# Minibinder design review: carboxypeptidase regulatory-like domain-containing protein

The target was a carboxypeptidase regulatory-like domain-containing protein from Planctomycetia.

Target sequence: MPVQWMWKLALASCSLLLLSGCQSAADGPERFTLTGTAYFKGEPIPFGRILLQPDNEQGNKGPAGVADIKNGQFDTREGKGHVGGPHQVLIMATDGTQPASADVDNSLFAPVKLSVTLPQENTTYDFIIPEETQRL

Starting binder: DEEEYIDGFYIKEAFDEQKNEYFIITFYKDDDGNYYILGYETVPADDKKERRRIKRKFRKGIDRILKNNEDPDDFIEIVNQ

The two are predicted to dock like this:
Amino acid sequence: MPVQWMWKLALASCSLLLLSGCQSAADGPERFTLTGTAYFKGEPIPFGRILLQPDNEQGNKGPAGVADIKNGQFDTREGKGHVGGPHQVLIMATDGTQPASADVDNSLFAPVKLSVTLPQENTTYDFIIPEETQRL
Amino acid sequence: DEEEYIDGFYIKEAFDEQKNEYFIITFYKDDDGNYYILGYETVPADDKKERRRIKRKFRKGIDRILKNNEDPDDFIEIVNQ
């Protein structure tokens, strides 16, 4: 696992030219920023993650956008932006505590799936998780 | 509800009684216990062939990430081509 993140940074020691070139020369579709809030039972979600998955059934394709939720806030600039168009959005959340063991599930609810069409521009979205969502 | 573990990655299948569907999700955990979902699909409960196909597709995606040392956050792109 740690090696995968290190290879994303492997060119950091080469030259700042590579960093600038990598940003400009990134292959793939244009991506857009989504920022906003995520709440459950009227409270900010302590820890979580949002997956913005292009909806293949509606003809959308491409890489997923991702953002971590911290204290009810998320920003895909800290993760990966989205490609716009129809998405199935998956939200996971925990209570922010470290589990007592690796097998303990500290999730607040079963993953929530929402159908959202995202604009092809940087924008905001505030997620409110239904109170009756069951755990997985 | 079933869970499969592959070198830090998980494939979890859970039954949603209200929708009569299975929810198949892939994620990994970091050393601090944080969960990072990578992708998911739902499938009607009576479509056992599609359930197996989705899980096989997810395993192949994880295997490719591990073999090629790719970014796990690219999972959806990897499994869809």

All structures and binding effects described here, however believable, were computed and not measured.

## Strand 4, helix 2 and the nearby loop

Round 1 made N69V at a binder loop residue that grazed target Q4. The substitution was predicted to be strongly deleterious and was dropped. The variant could not be placed reliably on the target, which so faint a contact did not explain.

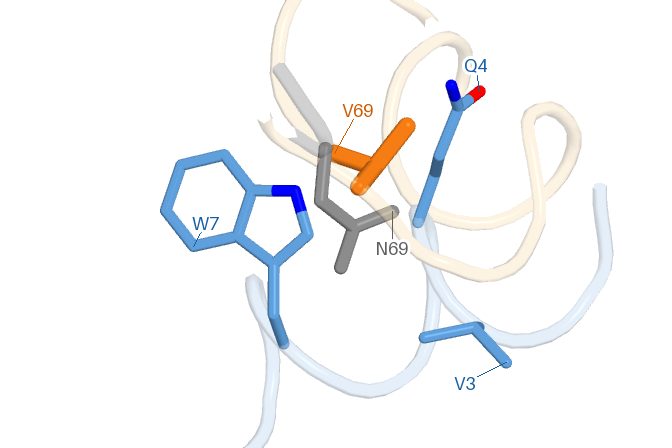
N69V overlaid on the earlier pose near target V3, Q4 and W7, with the old side chain gray, the new one orange and target residues blue. Throughout, dashed lines are the polar contacts of just the one model drawn; the discussion ignores those that don't recur across predictions.

Round 2 made I37P in strand 4, where isoleucine formed a backbone hydrogen bond to target R49 and lay against target L90 and M92. This was predicted to stabilize the complex greatly and was carried forward. The binder shifted and that hydrogen bond disappeared, but proline touched target R49, L51, L90 and M92. Its compact ring may have fitted this largely nonpolar patch better.

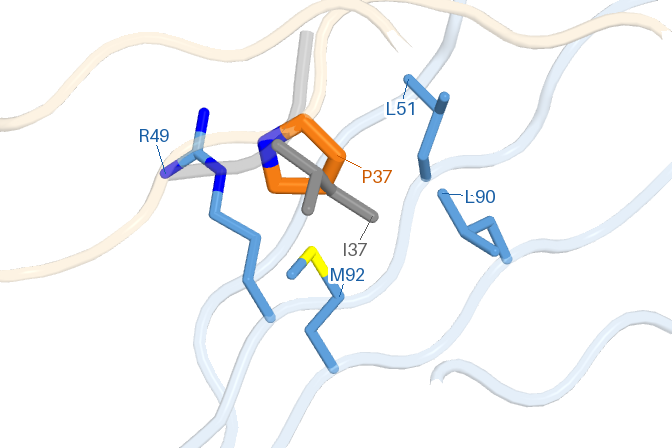
I37P with target R49, L51, L90 and M92.

Round 3 introduced E77F in helix 2, where glutamate rested on target P63. The variant came out far behind in the prediction. No dependable pose emerged, leaving the cause unclear.

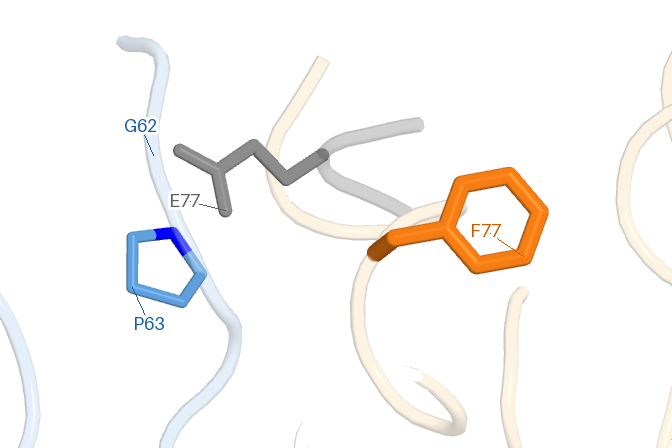
E77F overlaid on the earlier pose, with target G62 and P63.

Round 4 combined Y35M+I76V. The strand 4 tyrosine had contacted target M92, and the helix 2 isoleucine target Q53 and A64. The pair was predicted to destabilize the complex. In a shifted pose, methionine only brushed M92, while valine kept the isoleucine's partners. Thinner packing was a plausible cause, but neither substitution was tested alone.

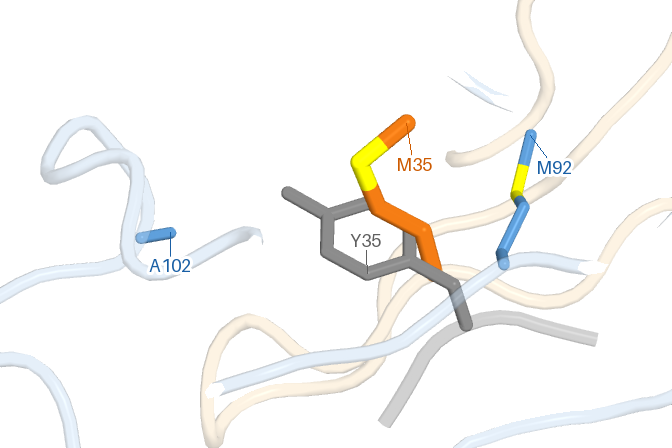
Y35M with target M92 and A102.

Round 5 tried L38F at a strand 4 residue that skimmed target L51. It was predicted to be deleterious. Phenylalanine engaged L51 no better, and binder P37 lost its contact there, although binder T42 gained a hydrogen bond to target K113. The larger ring may have disturbed its neighbor's fit.

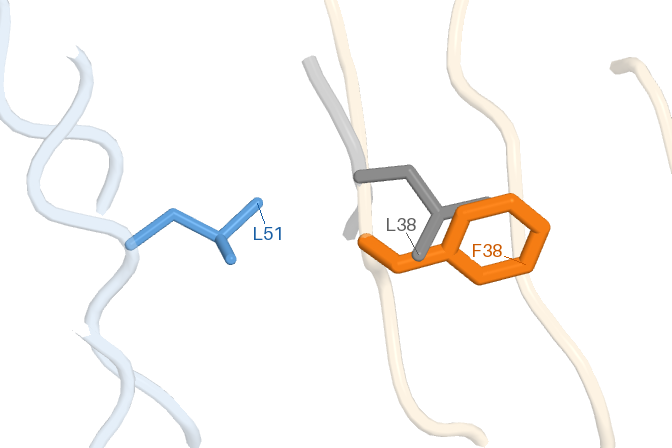
L38F beside target L51.

## The ends of strand 4

Round 6 made T42K, replacing a threonine in marginal contact with target K113. The prediction put it far behind the best design so far. Lysine found no lasting partner and the pose moved, separating binder I25 from target L90 and binder P37 from target L51. Repulsion from K113 may have contributed.

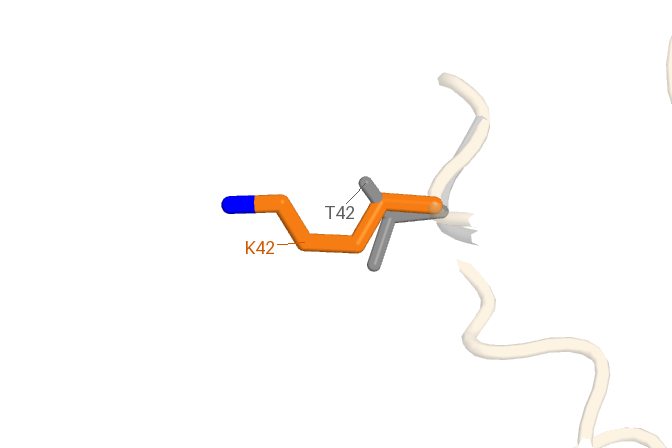
T42K, with the old binder overlaid on the new pose.

Round 7 placed the opposite charge beside target K113 with T42E. This was predicted to destabilize the complex severely. Glutamate formed a salt bridge with K113, yet the pose again moved and the same I25 and P37 contacts vanished. Since both charges fared poorly, lost nonpolar packing seemed a better explanation than repulsion alone.

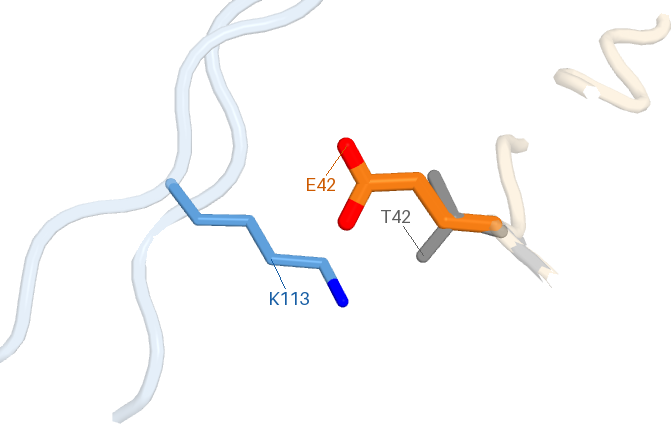
T42E and target K113, with the old binder overlaid on the new pose.

Round 8 made N34D at the strand's other end, where asparagine had no persistent target contact. It was predicted to be highly beneficial and joined I37P in the best design so far. Aspartate only grazed target R49 and A100, but the binder settled differently. Its Y35 gained a backbone hydrogen bond to target R49, its Q18 bonded to the backbone of target E132, and its F23 met target L90. Binder K19 also left the like charge of target K113.

Attraction toward R49 may have encouraged this arrangement, whose gains apparently outweighed losing binder P37's contact with target L90 and binder D73's salt bridge with R49.

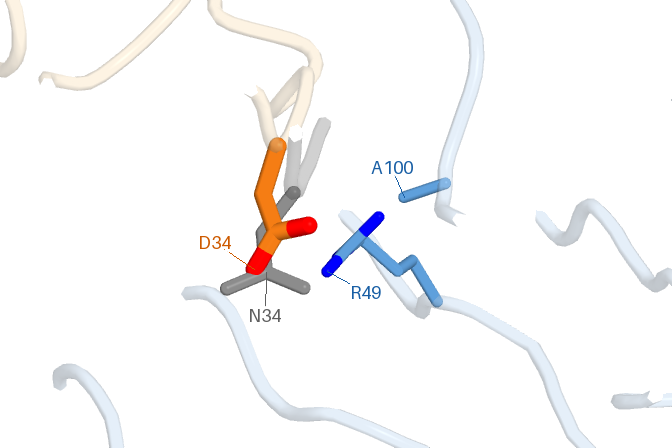
N34D with target R49 and A100, the old binder overlaid on the new pose.

## Helix 2 and the face of the sheet

Round 9 repeated E77F on the updated design, where glutamate lay against target G62 and P63. It was again predicted to be strongly deleterious. Once more, there was no reliable pose from which to infer a reason.

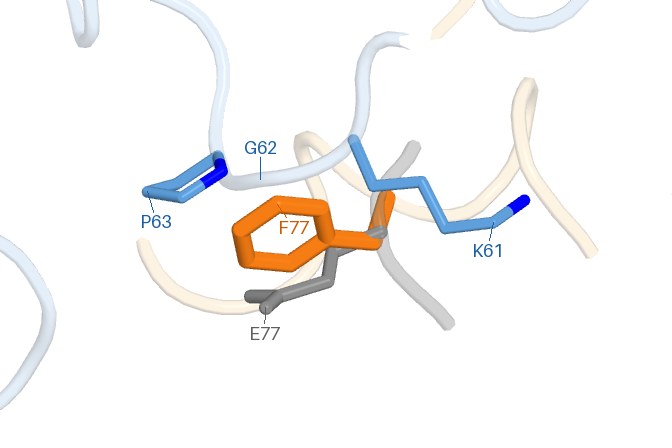
E77F overlaid on the earlier pose, with target K61, G62 and P63.

Round 10 made Y10K+A14I in strand 2, where tyrosine touched target A102 and alanine scarcely reached target V104. The pair came out ahead in the prediction, and both were kept. Lysine retained the A102 contact, while isoleucine reached target P111. Binder K12 gained a hydrogen bond to the A102 backbone and binder I25 met target M92, though binder E21 lost its salt bridge to target K113. Added nonpolar contact probably helped, but neither substitution could be credited alone.

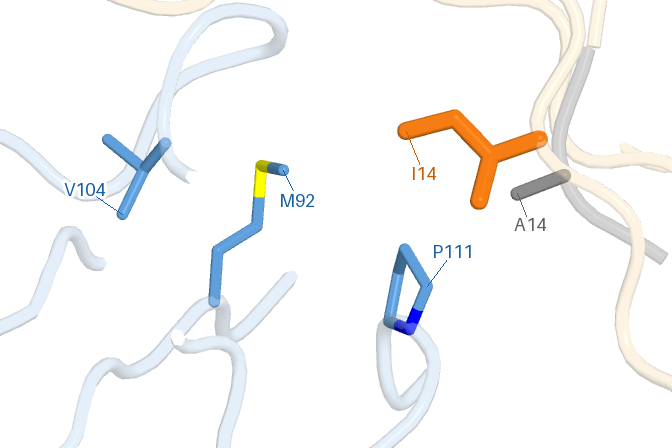
A14I with target M92, V104 and P111.

Round 11 tested Y36E+T42W in strand 4. Tyrosine had leaned on target R49, and threonine had touched and hydrogen-bonded to target K113. The combination was predicted to be neutral and was not retained. Glutamate added a salt bridge to R49, and tryptophan covered target P111 and K113. Losing the threonine's hydrogen bond and binder I14's contact with P111 may have offset these gains.

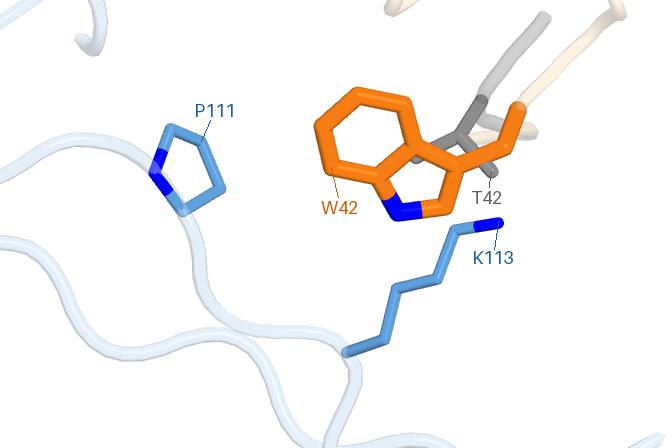
T42W with target P111 and K113.

Round 12 made E77M at the helix position facing target G62 and P63. It came out level in the prediction and was set aside. Methionine preserved both contacts, suggesting that they did not require a negative charge.

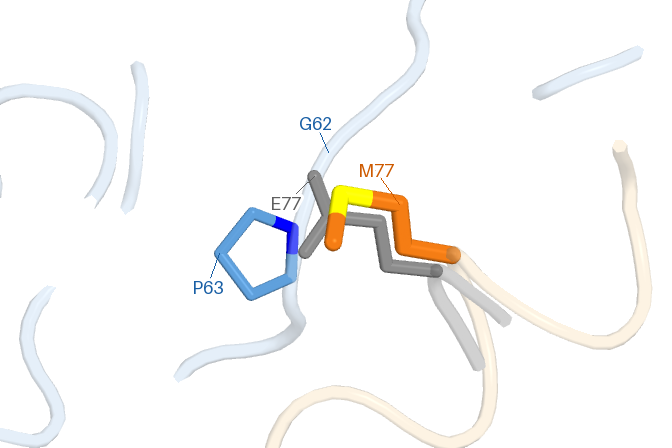
E77M with target G62 and P63.

## The central strands and the contacts around target P63

Round 13 introduced I25M in strand 3, where isoleucine sat on target L90 and M92. The substitution was predicted to destabilize the complex. Methionine kept both partners, but binder F23, F27 and Y40 lost contact with target V112, M92 and Q88, respectively. The stiffer, branched isoleucine may have supported the surrounding packing better.

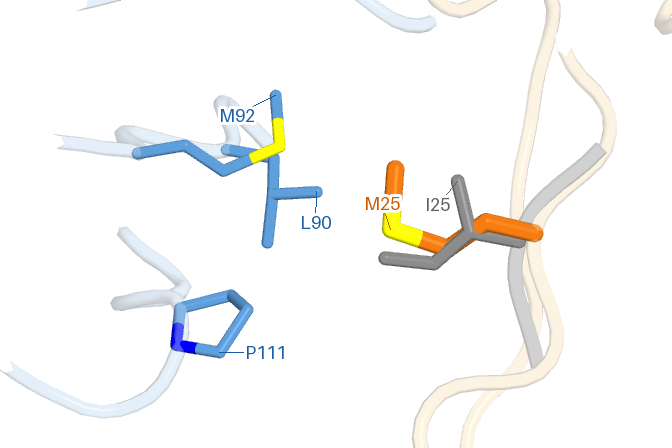
I25M with target L90, M92 and P111.

Round 14 made D74L at a loop residue that lightly touched target R31 and P63. It was predicted to be neutral and was not kept. Leucine settled against P63, while binder K12 lost its hydrogen bond to target A102, so small gains and losses may have cancelled.

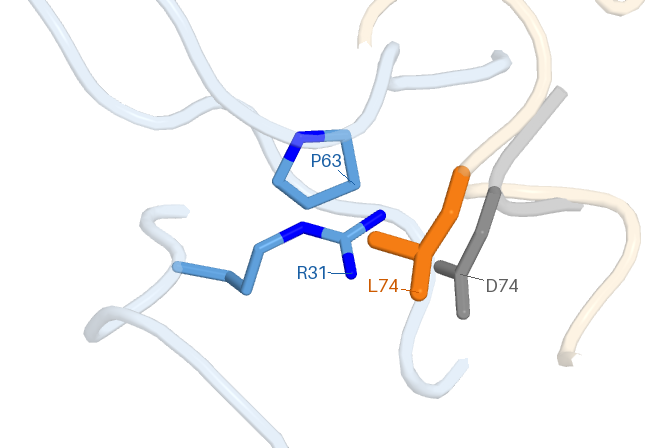
D74L with target R31 and P63.

Round 15 combined I25P+F27V in strand 3. Isoleucine had covered target L90 and M92, and phenylalanine target M92 and A102. The variant fell far behind in the prediction. Neither new residue held a steady target contact. Both were probably too short, and proline may also have distorted the strand, though their effects were not separated.

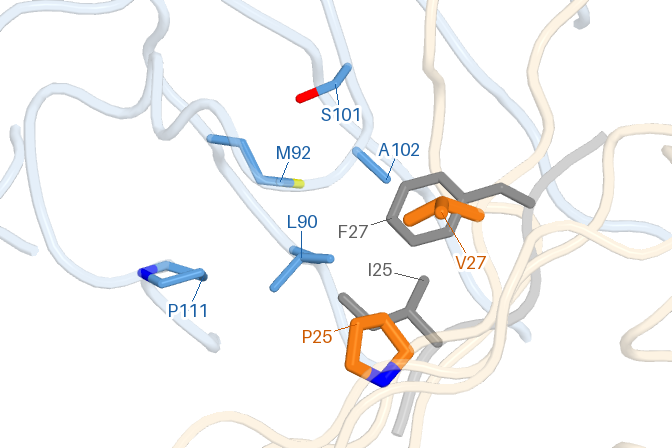
I25P+F27V with target L90, M92, S101, A102 and P111.

Round 16 made Y40F+E77W. The strand 4 tyrosine had contacted target Q53, Q88, L90 and K113, with a backbone hydrogen bond to Q53 and a further bond to the Q88 backbone. Glutamate had rested on target G62 and P63. The pair was predicted to leave stability about unchanged and was not adopted.

Phenylalanine kept everything except the Q88 hydrogen bond, while tryptophan kept the glutamate's contacts and added target G28 and P29. These effects may have balanced. Tolerance of tryptophan also argued against bulk alone explaining the E77F results.

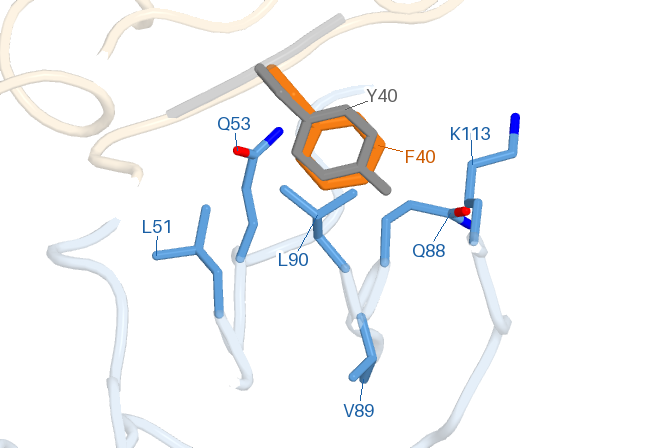
Y40F with target L51, Q53, Q88, V89, L90 and K113.

Round 17 tried D74P, replacing the loop aspartate that grazed target R31 and P63. The prediction placed it level with the best design so far, which stayed unchanged. Proline lay against target G62 and P63. Binder D34 and D73 gained salt bridges to target R49 and R31, respectively, while binder D71 lost its bridge to target K80, suggesting a roughly even exchange.

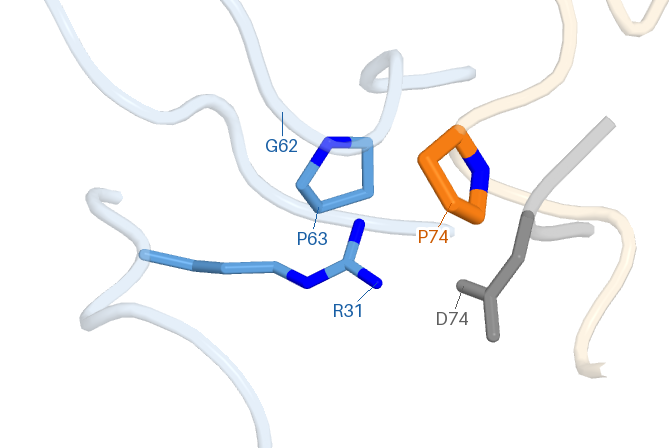
D74P with target R31, G62 and P63.

## The interface as a whole

The best design overall carried Y10K+A14I+N34D+I37P. It came out far ahead of the start in the prediction, with a confidently modelled interface.

Final binder: DEEEYIDGFKIKEIFDEQKNEYFIITFYKDDDGDYYPLGYETVPADDKKERRRIKRKFRKGIDRILKNNEDPDDFIEIVNQ

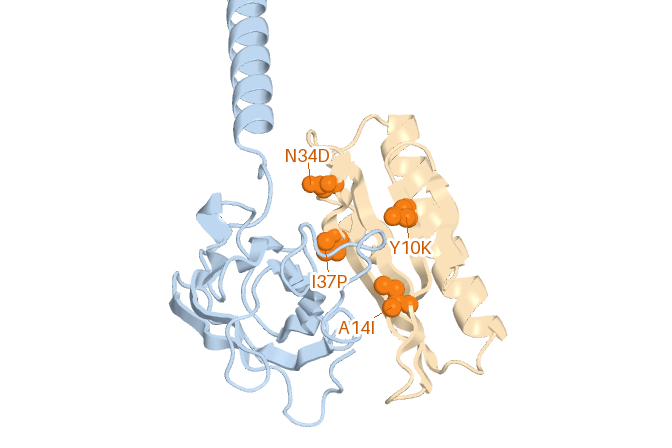
The final complex, with the target pale blue, the binder pale orange and side chains that differ from the start as orange spheres.

The predictions favored a nonpolar binder face over target L51, L90, M92 and P111. This meant proline at 37, branched isoleucine at 25 and aromatic F23 and F27, extended by I14, which was tested only with K10. They also favored aspartate at binder position 34, near target R49. Binder Y35 and Y40 held strand 4 through backbone hydrogen bonds to target R49 and Q53. Beyond the sheet, acidic binder D71 and D73 paired with target K80, and binder I76 rested on target Q53 and A64.

Binder position 74 tolerated leucine or proline, and 77 tolerated methionine, without predicted gain. The predictions disfavored lysine or glutamate at 42, phenylalanine at 38 or 77, valine at 69, methionine at 25, and the pairs Y35M+I76V and I25P+F27V. Overall, they favored preserving the sheet's close packing over adding a salt bridge at its expense.